The starting design is an 87-residue minibinder that rests its second and third helices, and the loop between them, against a DUF4440 domain-containing protein from Actinomycetes. Every structure and binding outcome here is predicted by computation, and none is measured in an experiment.

Starting binder: SIFEALLKALNSPISNEQLSAIAKITFGMWHYFMGPDWKFINLPGGKDPKDLNVDELSPEEKEKLKKYLRGAVKYLEPLMEQYKKQQ

Target: MTERQNEVLAVLGKLADAWNDGDAAAYASHFTEDADYVTFFGMNMPGRALIESSHRSLFEGPMKGSKLVPGSGEPKVRFVRPDVAIVVSGGGSSLSGGAKPEPGRESTLTYVLVEESGGWRVASFQNTRVSDPAAGARPNEERRTLG

Folding the sequences together gives this model.
């Protein structure tokens, strides 16, 4: 990876560190002021302030003690402009704090990052929960129609 | 709003029966947004919601449960506002 790619990917590491510390302010600081955060269920949290307060609430409640964990593949980094990067990465959260997300909690994550005077920040984040592709290839008795 | 009422109760002295009812309401609302397959891990007492018995919790565990529920309710409030705008 180039030095520029390493700078962009370091933001993902800082996000994981902040999440794993339960530090909502640090987590949100890596987003631009007007960033969009799209949840795995398709709702947007517009703006750094809402991203911060919503994650504070998660870390006090149903996501307390959770960890961000990487997916099995390498992140893909692409510079669409010198100061704009798109990252596609696997990963997710482990609610128990283990090394892997619980089954069904794996995601493919898309980050759009912009370079600001203080470094790279996430301008747009999309969390897509992975459907098990083997469900369509499994024995017939386990196969289901998507609803 | 329901969210204001739940948060007011969770910041007040409440009975075990009230805390149990608030928990059921909160978990139901959470499943509405997050899906029925959400697993509530790290609940005080280490139980699933269906097995949660507030009468068996220590005072410390009840305060942790109230904090957990406040977090869940606070997270859901802005989501409900966005959901209403999409209607």
């Amino acid at each position: 990876m180039t030095e520029r790619q390493n700078e962009v990917l370091a933001v993902l590491g800082k996000l994981a560190d902040a999440w794993n510390d339960g530090d909502a302010a640090a987590y949100a600081s890596h987003f631009t002021e007007d960033a969009d955060y799209v949840t795995f269920f398709g709702m947007n949290m517009p703006g750094r302030a809402l991203i911060e307060s919503s994650h504070r609430s998660l870390f006090e409640g149903p996501m307390k003690g959770s960890k961000l964990v990487p997916g099995s593949g390498e992140p893909k980094v692409r510079f669409v402009r010198p100061d704009v990067a798109i990252v596609v990465s696997g990963g997710g959260s482990s609610l128990s704090g283990g090394a892997k997300p619980e089954p069904g909690r794996e995601s493919t994550l898309t980050y759009v990052l912009v370079e600001e005077s203080g470094g790279w920040r996430v301008a747009s984040f999309q969390n897509t929960r992975v459907s098990d592709p083997a469900a369509g290839a499994r024995p017939n008795e386990e196969r289901r129609t998507l609803g | 709003s329901i969210f204001e009422a739940l948060l007011k109760a969770l910041n007040s002295p409440i009975s075990n029966e009230q805390l149990s009812a608030i928990a059921k309401i909160t978990f139901g609302m959470w499943h509405y947004f997050m899906g029925p397959d959400w697993k509530f891990i790290n609940l005080p007492g280490g139980k699933d919601p269906k097995d949660l018995n507030v009468d068996e919790l220590s005072p410390e565990e009840k305060e942790k449960l109230k904090k957990y529920l406040r977090g869940a309710v606070k997270y859901l409030e802005p989501l409900m506002e966005q959901y209403k705008k999409q209607q």

The interface is mostly hydrophobic. From the binder's helix 2, Trp30 lies against target Leu58 and Pro62, and Met34 against target Phe40 and Phe41. In the binder's loop, Trp38 and Ile41 both reach target Leu95. Helix 3 sets Tyr75 and Leu79 on target Phe41, while its Lys74 forms a salt bridge with target Glu60. Each design below is compared with the parent sequence, meaning the best design up to that point, and all changes are to the binder.

Together, the Phe33→His and Ala72→Leu substitutions greatly reduce predicted affinity for the target. In helix 2, Phe33 only grazes target Phe41, and histidine holds no steady contact. In helix 3, leucine meets target Pro62 just as alanine does. The cost could come from added polarity at one position or added bulk at the other, but this design cannot separate them. Neither change is kept.

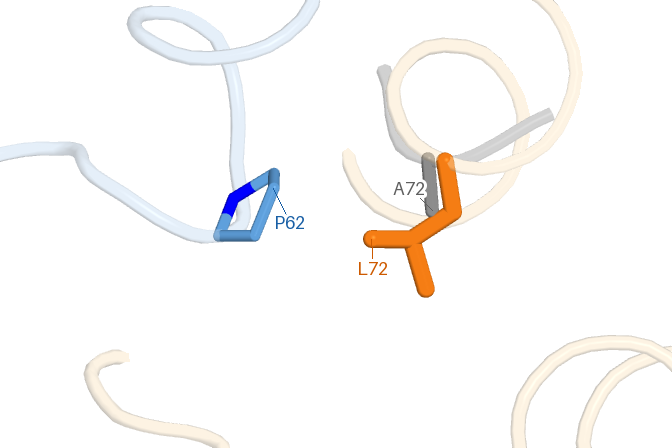
Ala72→Leu beside target Pro62, with the old side chain in gray, the new one in orange and the target in blue. These views use one predicted model apiece and draw its polar contacts as dashes; the text counts only contacts that most of the models share.

A change is made in helix 3: Leu79→Phe. The predicted outcome for binding is an improvement. Leucine touches only target Phe41, whereas phenylalanine also reaches target Met43 and Met45, and binder Tyr75 now meets that same Met45. Flexible methionine side chains mould well around aromatic rings, so the larger residue probably covers this nonpolar patch more completely. This design becomes the parent sequence.

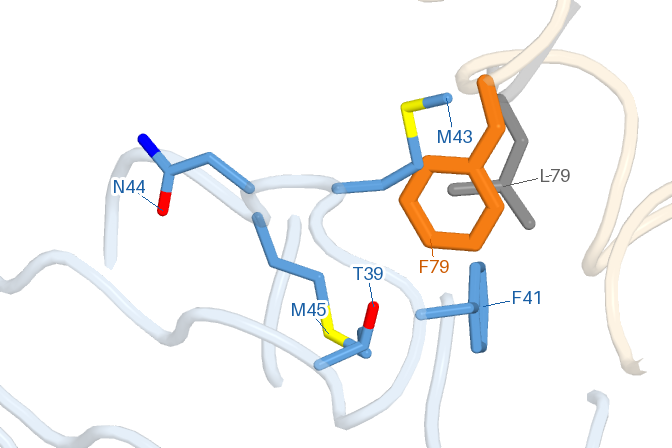
Leu79→Phe among target Phe41, Met43 and Met45.

With His31→Asn in place, the binder is predicted to match the parent sequence. Neither side chain at this helix 2 position has a lasting contact with the target, which likely explains the indifference. Elsewhere, binder Phe79 picks up target Thr39 without evident benefit. His31 stays.

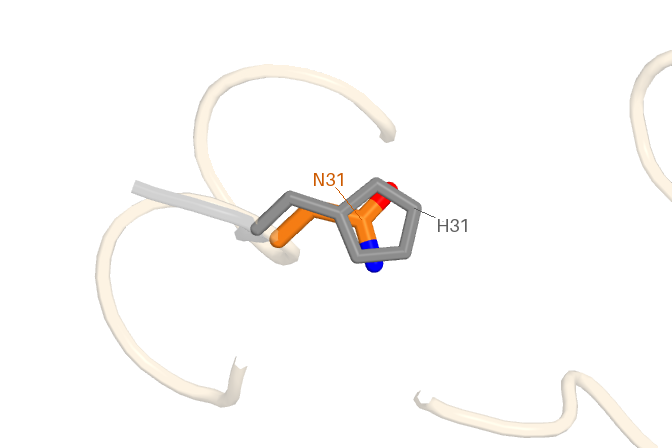
His31→Asn, with no target residue near enough to be drawn.

The Phe79→Trp substitution reduces predicted affinity. Tryptophan keeps target Phe41 and Met43 but exchanges target Met45 for Gly42, and binder Phe33 and Tyr83 both lose touch with target Met43. Since leucine also does less well than phenylalanine, the site appears to have a preferred size, and the bulky indole may unsettle its neighbours. Phe79 stays.

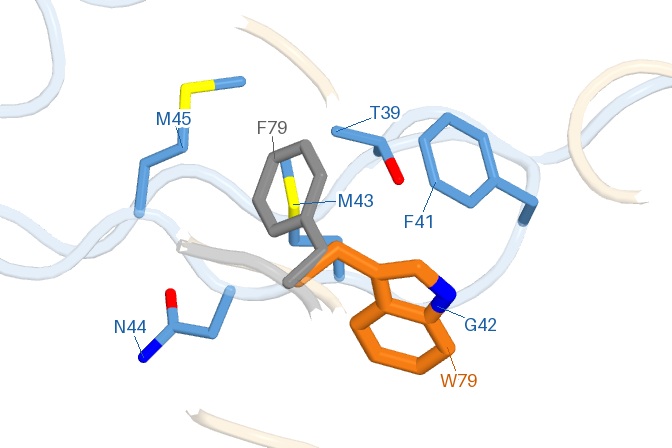
Phe79→Trp with target Phe41, Gly42, Met43 and Met45.

The binder receives Tyr68→Asp, and the computed outcome is a decline in binding. Like tyrosine, aspartate at this helix 3 position sits against target Gly61 and Pro62. However, binder Trp38, Ile41 and Ala72 let go of target Met63, Leu95 and Pro62 respectively, and binder Lys67 comes close to the similarly charged target Lys64. A carboxylate may be unwelcome so near target Glu60. The change is dropped.

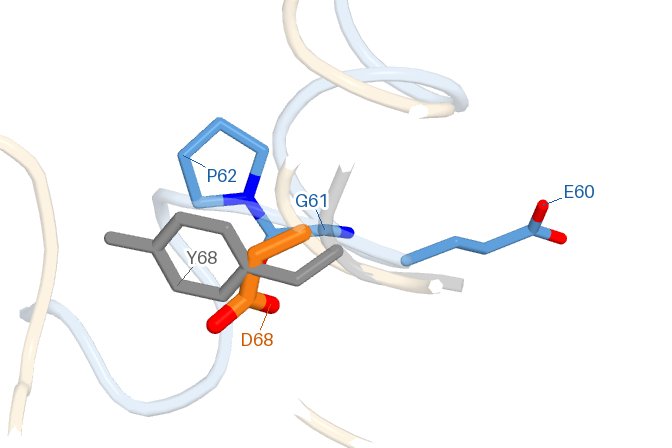
Tyr68→Asp beside target Glu60, Gly61 and Pro62.

With Tyr75→Arg in place, the binder is predicted to fall far below the parent sequence. Tyr75 extends from helix 3 to target Phe41, Met45, Ser54 and Leu58, spanning the hydrophobic patch and the adjacent target helix. The arginine design cannot be placed reliably on the target, so its contacts are unknown. Replacing a ring with a flexible, charged side chain plausibly removes a central anchor. Tyr75 stays.

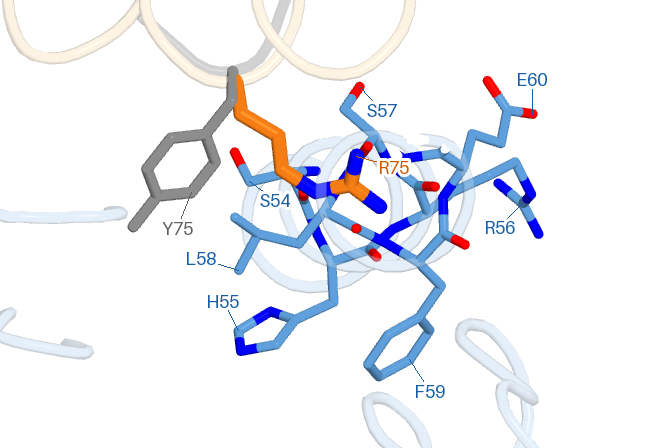
Tyr75→Arg, with the variant laid onto the earlier design's pose, near target Ser54, Ser57 and Leu58.

The Tyr68→Asn substitution is neutral with respect to predicted affinity. Asparagine still touches target Gly61, although both it and binder Ala72 are out of contact with target Pro62. Compare this with aspartate, which has nearly the same shape and fares worse. The pair suggests that the ring is dispensable here and that negative charge is what the site dislikes. The parent sequence keeps Tyr68.

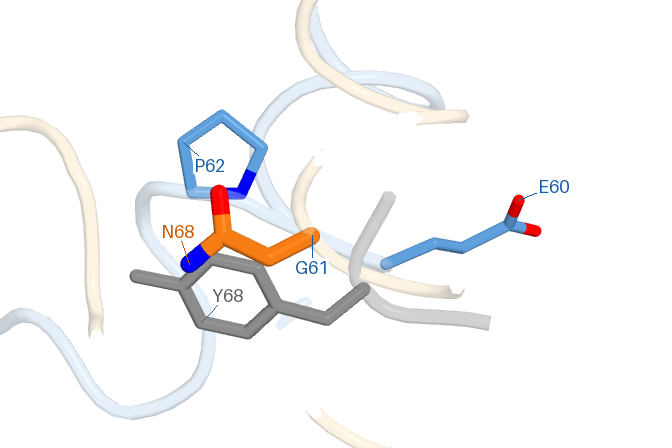
Tyr68→Asn beside target Glu60, Gly61 and Pro62.

Further along helix 3, the change is Gln82→Trp, and the predicted outcome is a steep decline. Glutamine lies against target Met43 and Asn44 and hydrogen bonds to the Asn44 backbone. Tryptophan gives up that bond and settles over target Phe41, Gly42 and Met43, while binder Phe33, Tyr75 and Pro78 lose target Met43, Met45 and Leu50 respectively. A slim amide that can pair with a strand's backbone seems to suit this spot better than a large ring. Gln82 stays.

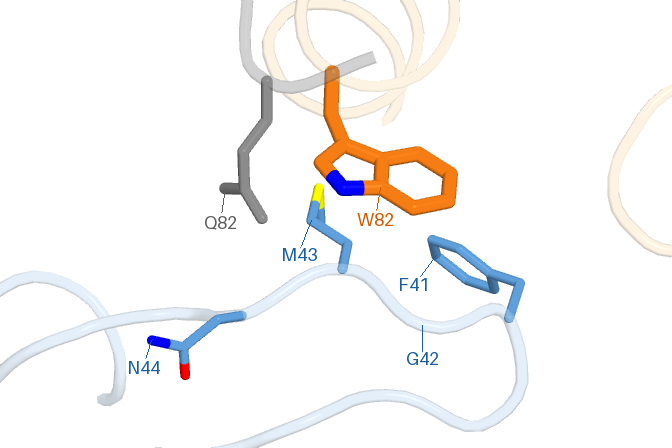
Gln82→Trp with target Phe41, Gly42, Met43 and Asn44.

With Phe33→Val in place, the binder is expected to bind about as well as the parent sequence. Phenylalanine touches target Met43 in the parent, while valine touches target Phe41, and binder Phe79 gains target Thr39. One nonpolar contact apparently stands in for another, so this position need not be aromatic. The change is not carried forward.

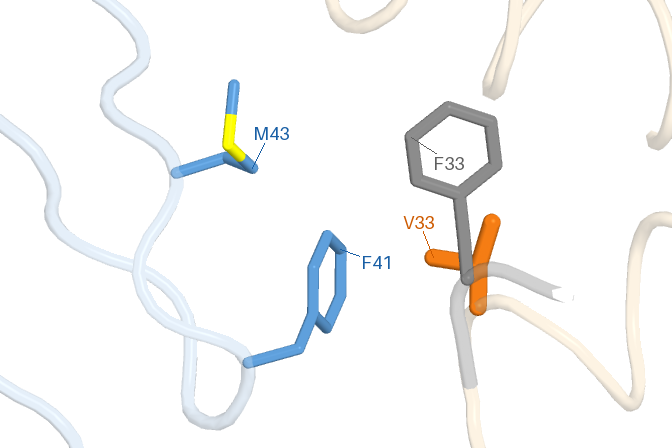
Phe33→Val beside target Phe41 and Met43.

The Met34→His substitution enhances predicted affinity. Both side chains lie against target Phe40 and Phe41. Elsewhere, binder Phe79 gains target Thr39 and binder Tyr75 loses target Phe41. The contacts alone do not explain the gain, though a flat, less flexible imidazole may fit against aromatic rings better than methionine does. His34 joins Phe79 in the parent sequence.

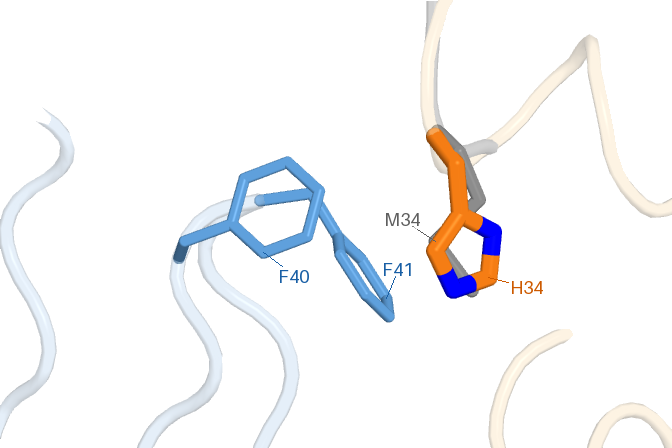
Met34→His against target Phe40 and Phe41.

A change is made in the loop: Ile41→Pro. The modelled outcome for binding is a decline. Proline retains isoleucine's contact with target Leu95 and adds target Pro62, and binder Tyr75 regains target Phe41, so lost contacts are not the explanation. Proline restricts the backbone and lacks an amide hydrogen, which may be costly at this point in the loop. The binder keeps Ile41.

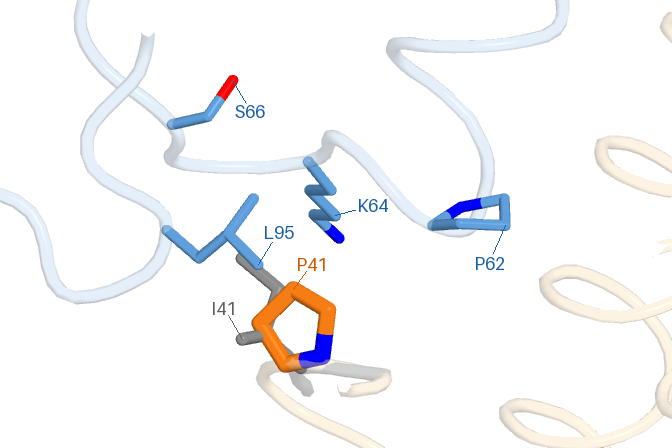
Ile41→Pro near target Pro62, Lys64 and Leu95.

With Lys39→Pro in place, the binder matches the parent sequence in predicted binding. The backbone hydrogen bond between Lys39 and target Arg105 disappears, proline settles on target Pro62 and Leu95, and the binder shifts position. Binder Trp38 leaves target Phe40, Met63 and Arg105, while binder Asp37 moves onto target Phe40 and forms salt bridges with target Arg105 and Arg129. The loop seems to trade one grip for another of similar worth. The parent sequence is unchanged.

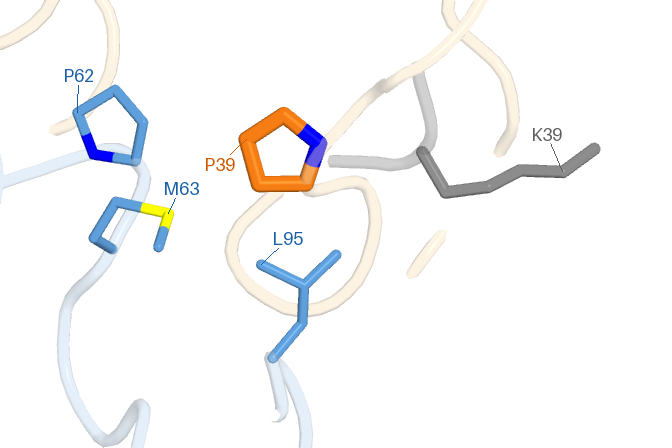
Lys39→Pro with target Pro62, Met63 and Leu95.

The Trp38→Ser substitution lowers computed affinity. In the parent sequence, this loop tryptophan spreads across target Phe40, Met63 and Arg105, all natural partners for a broad aromatic face. Serine makes no stable contact, and binder Tyr75 also loses target Met45 and Ser54. The small polar residue probably leaves this surface uncovered. Trp38 stays.

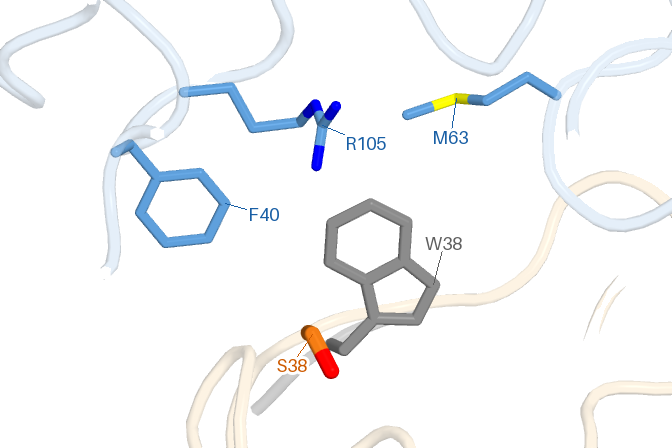
Trp38→Ser near target Phe40, Met63 and Arg105.

In helix 3 the change is Pro78→Ile, and the predicted result is weaker binding. Proline touches only target Leu50, whereas isoleucine also reaches target Met45, Ser53 and Ser54. The binder moves, and its Gln82 and Gln86 gain contacts, but its Phe33 loses target Phe41 and Met43 and its Trp38 loses target Arg105. Local gains appear to come at the expense of the fit elsewhere. Pro78 stays.

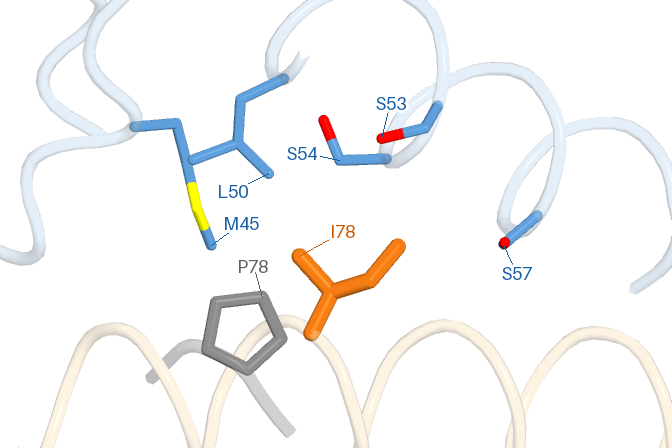
Pro78→Ile among target Met45, Leu50, Ser53 and Ser54.

With Phe79→Glu in place, the binder is predicted to underperform the parent sequence by a wide margin. Phenylalanine nestles among target Thr39, Phe41, Met43 and Met45, while the glutamate design yields no trustworthy arrangement of the complex. Burying a carboxylate on this largely nonpolar patch would mean stripping away its water with no opposite charge in return, a likely reason for the loss. Phe79 stays.

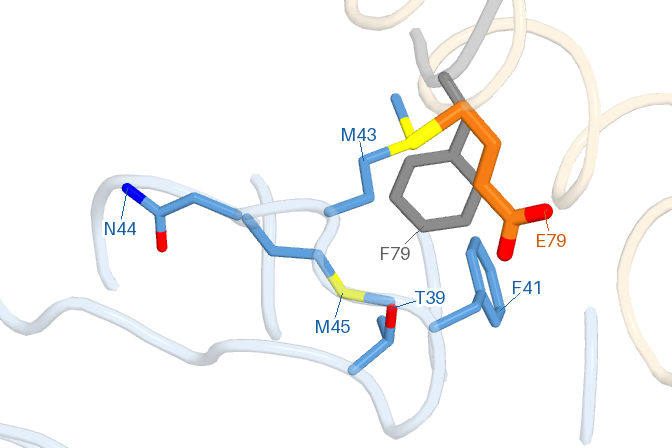
Phe79→Glu with target Thr39, Phe41, Met43 and Met45.

Combined, the Trp38→Ser and Lys39→Pro substitutions reduce predicted affinity. Serine merely brushes target Arg105, giving up tryptophan's contacts with target Phe40 and Met63. Proline touches target Leu95 but forfeits the backbone hydrogen bond to target Arg105. The binder Asp37 salt bridges seen with proline alone do not appear. Since Lys39→Pro alone is neutral and Trp38→Ser alone is harmful, the missing tryptophan is the likelier cause. The pair is dropped.

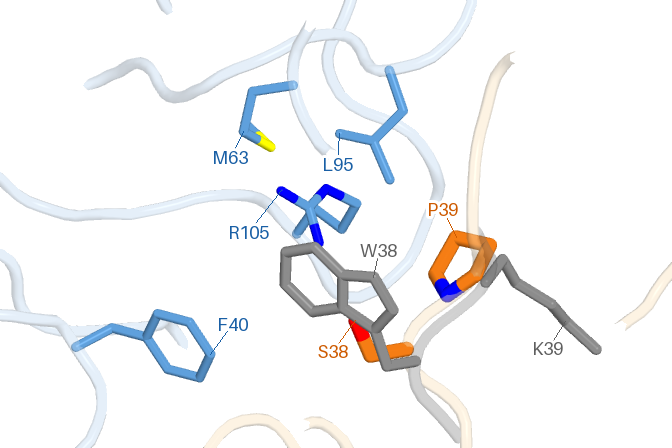
Trp38→Ser and Lys39→Pro near target Phe40, Met63, Leu95 and Arg105.

Two changes are made together: Tyr32→Phe and Lys39→Pro. The predicted outcome for binding is an improvement. Proline exchanges the hydrogen bond to target Arg105 for contact with target Pro62, Met63 and Leu95. The binder shifts as it does with proline alone: its Trp38 withdraws, and its Asp37 meets target Phe40 and pairs with target Arg105 and Arg129. Because proline alone is neutral, Tyr32→Phe appears to tip the balance in this setting. Yet neither residue at position 32 holds a target contact, so the effect may be indirect, perhaps through the binder's own packing. Both changes enter the parent sequence.

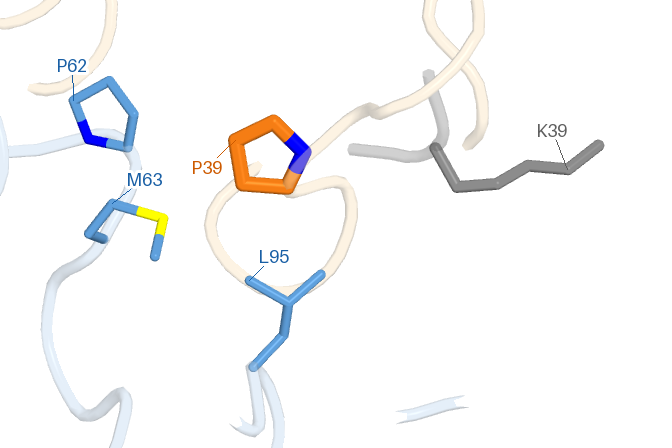
Lys39→Pro, with the old binder laid onto the new pose, beside target Pro62, Met63 and Leu95.

The Asp37→Gln substitution reduces modelled affinity. Aspartate rests on target Phe40 and bridges target Arg105 and Arg129, while uncharged glutamine only skims target Gly104 and Arg129. Binder Pro39 also loses target Pro62 and Leu95, and binder Asn42 loses its hydrogen bond to the target Pro62 backbone. The negative charge probably holds the surrounding loop in place. Asp37 stays.

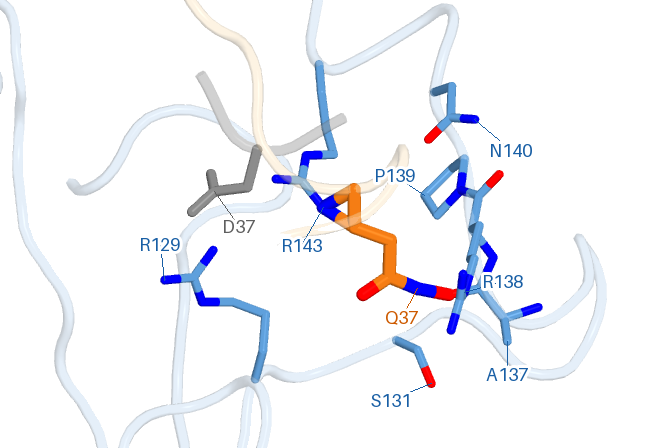
Asp37→Gln, with the old binder laid onto the new pose, near target Arg129, Ser131, Arg138 and Arg143.

With His34→Met and Phe79→Leu in place, the binder is predicted to underperform the parent sequence. Both changes restore starting residues. Methionine meets target Phe40 and Phe41 as histidine does, while leucine keeps target Phe41 and Met43 but misses Thr39 and Met45. Binder Trp30 also loses target Leu58. The decline cannot be divided between the changes, though it agrees with the earlier gain at each position. His34 and Phe79 stay.

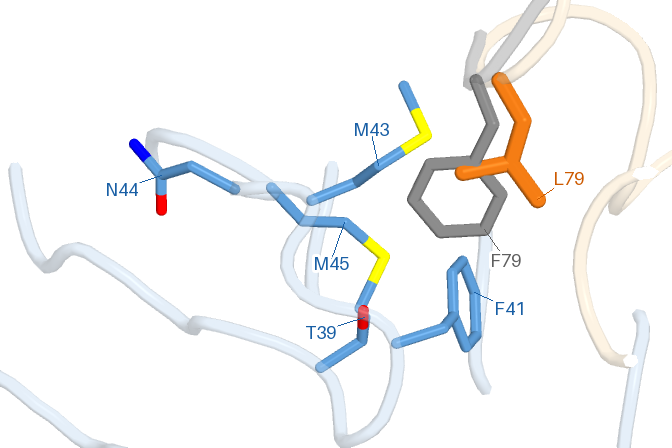
Phe79→Leu among target Thr39, Phe41, Met43 and Met45.

The best design overall carries Tyr32→Phe, Met34→His, Lys39→Pro and Leu79→Phe. It is predicted to bind far better than the starting design, and its interface is modelled with confidence.

Final binder: SIFEALLKALNSPISNEQLSAIAKITFGMWHFFHGPDWPFINLPGGKDPKDLNVDELSPEEKEKLKKYLRGAVKYLEPFMEQYKKQQ

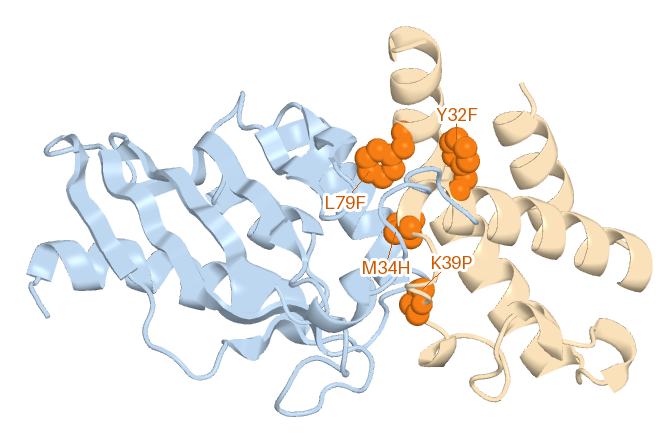
The whole final complex, with the target in pale blue, the binder in pale orange and the side chains that differ from the start as orange spheres.

Against this target, the predictions favor well-sized rings at the hydrophobic centre. Binder position 79 does best with phenylalanine on target Phe41, Met43 and Met45, ahead of both leucine and tryptophan. Binder Tyr75 belongs against target Ser54 and Leu58, and histidine is preferred to methionine at binder position 34, beside target Phe40 and Phe41. Nearby on helix 3, the predictions favor compact Pro78 and a Gln82 that hydrogen bonds to the target Asn44 backbone.

In the binder's loop, they favor a negative Asp37 facing target Arg105 and Arg129, Ile41 against target Leu95, and Pro39 when Phe32 accompanies it. Binder Trp38 is worth retaining even though it has no steady target contact in the final pose, since serine does worse with either lysine or proline next to it. There is more freedom at binder positions 31 and 68, which tolerate asparagine, and at 33, which tolerates valine.

The predictions argue against charged residues at binder positions 75 and 79, aspartate at 68, proline at 41, and extra bulk at 78 or 82, where a larger side chain reaches new target residues while contacts elsewhere in the interface are lost.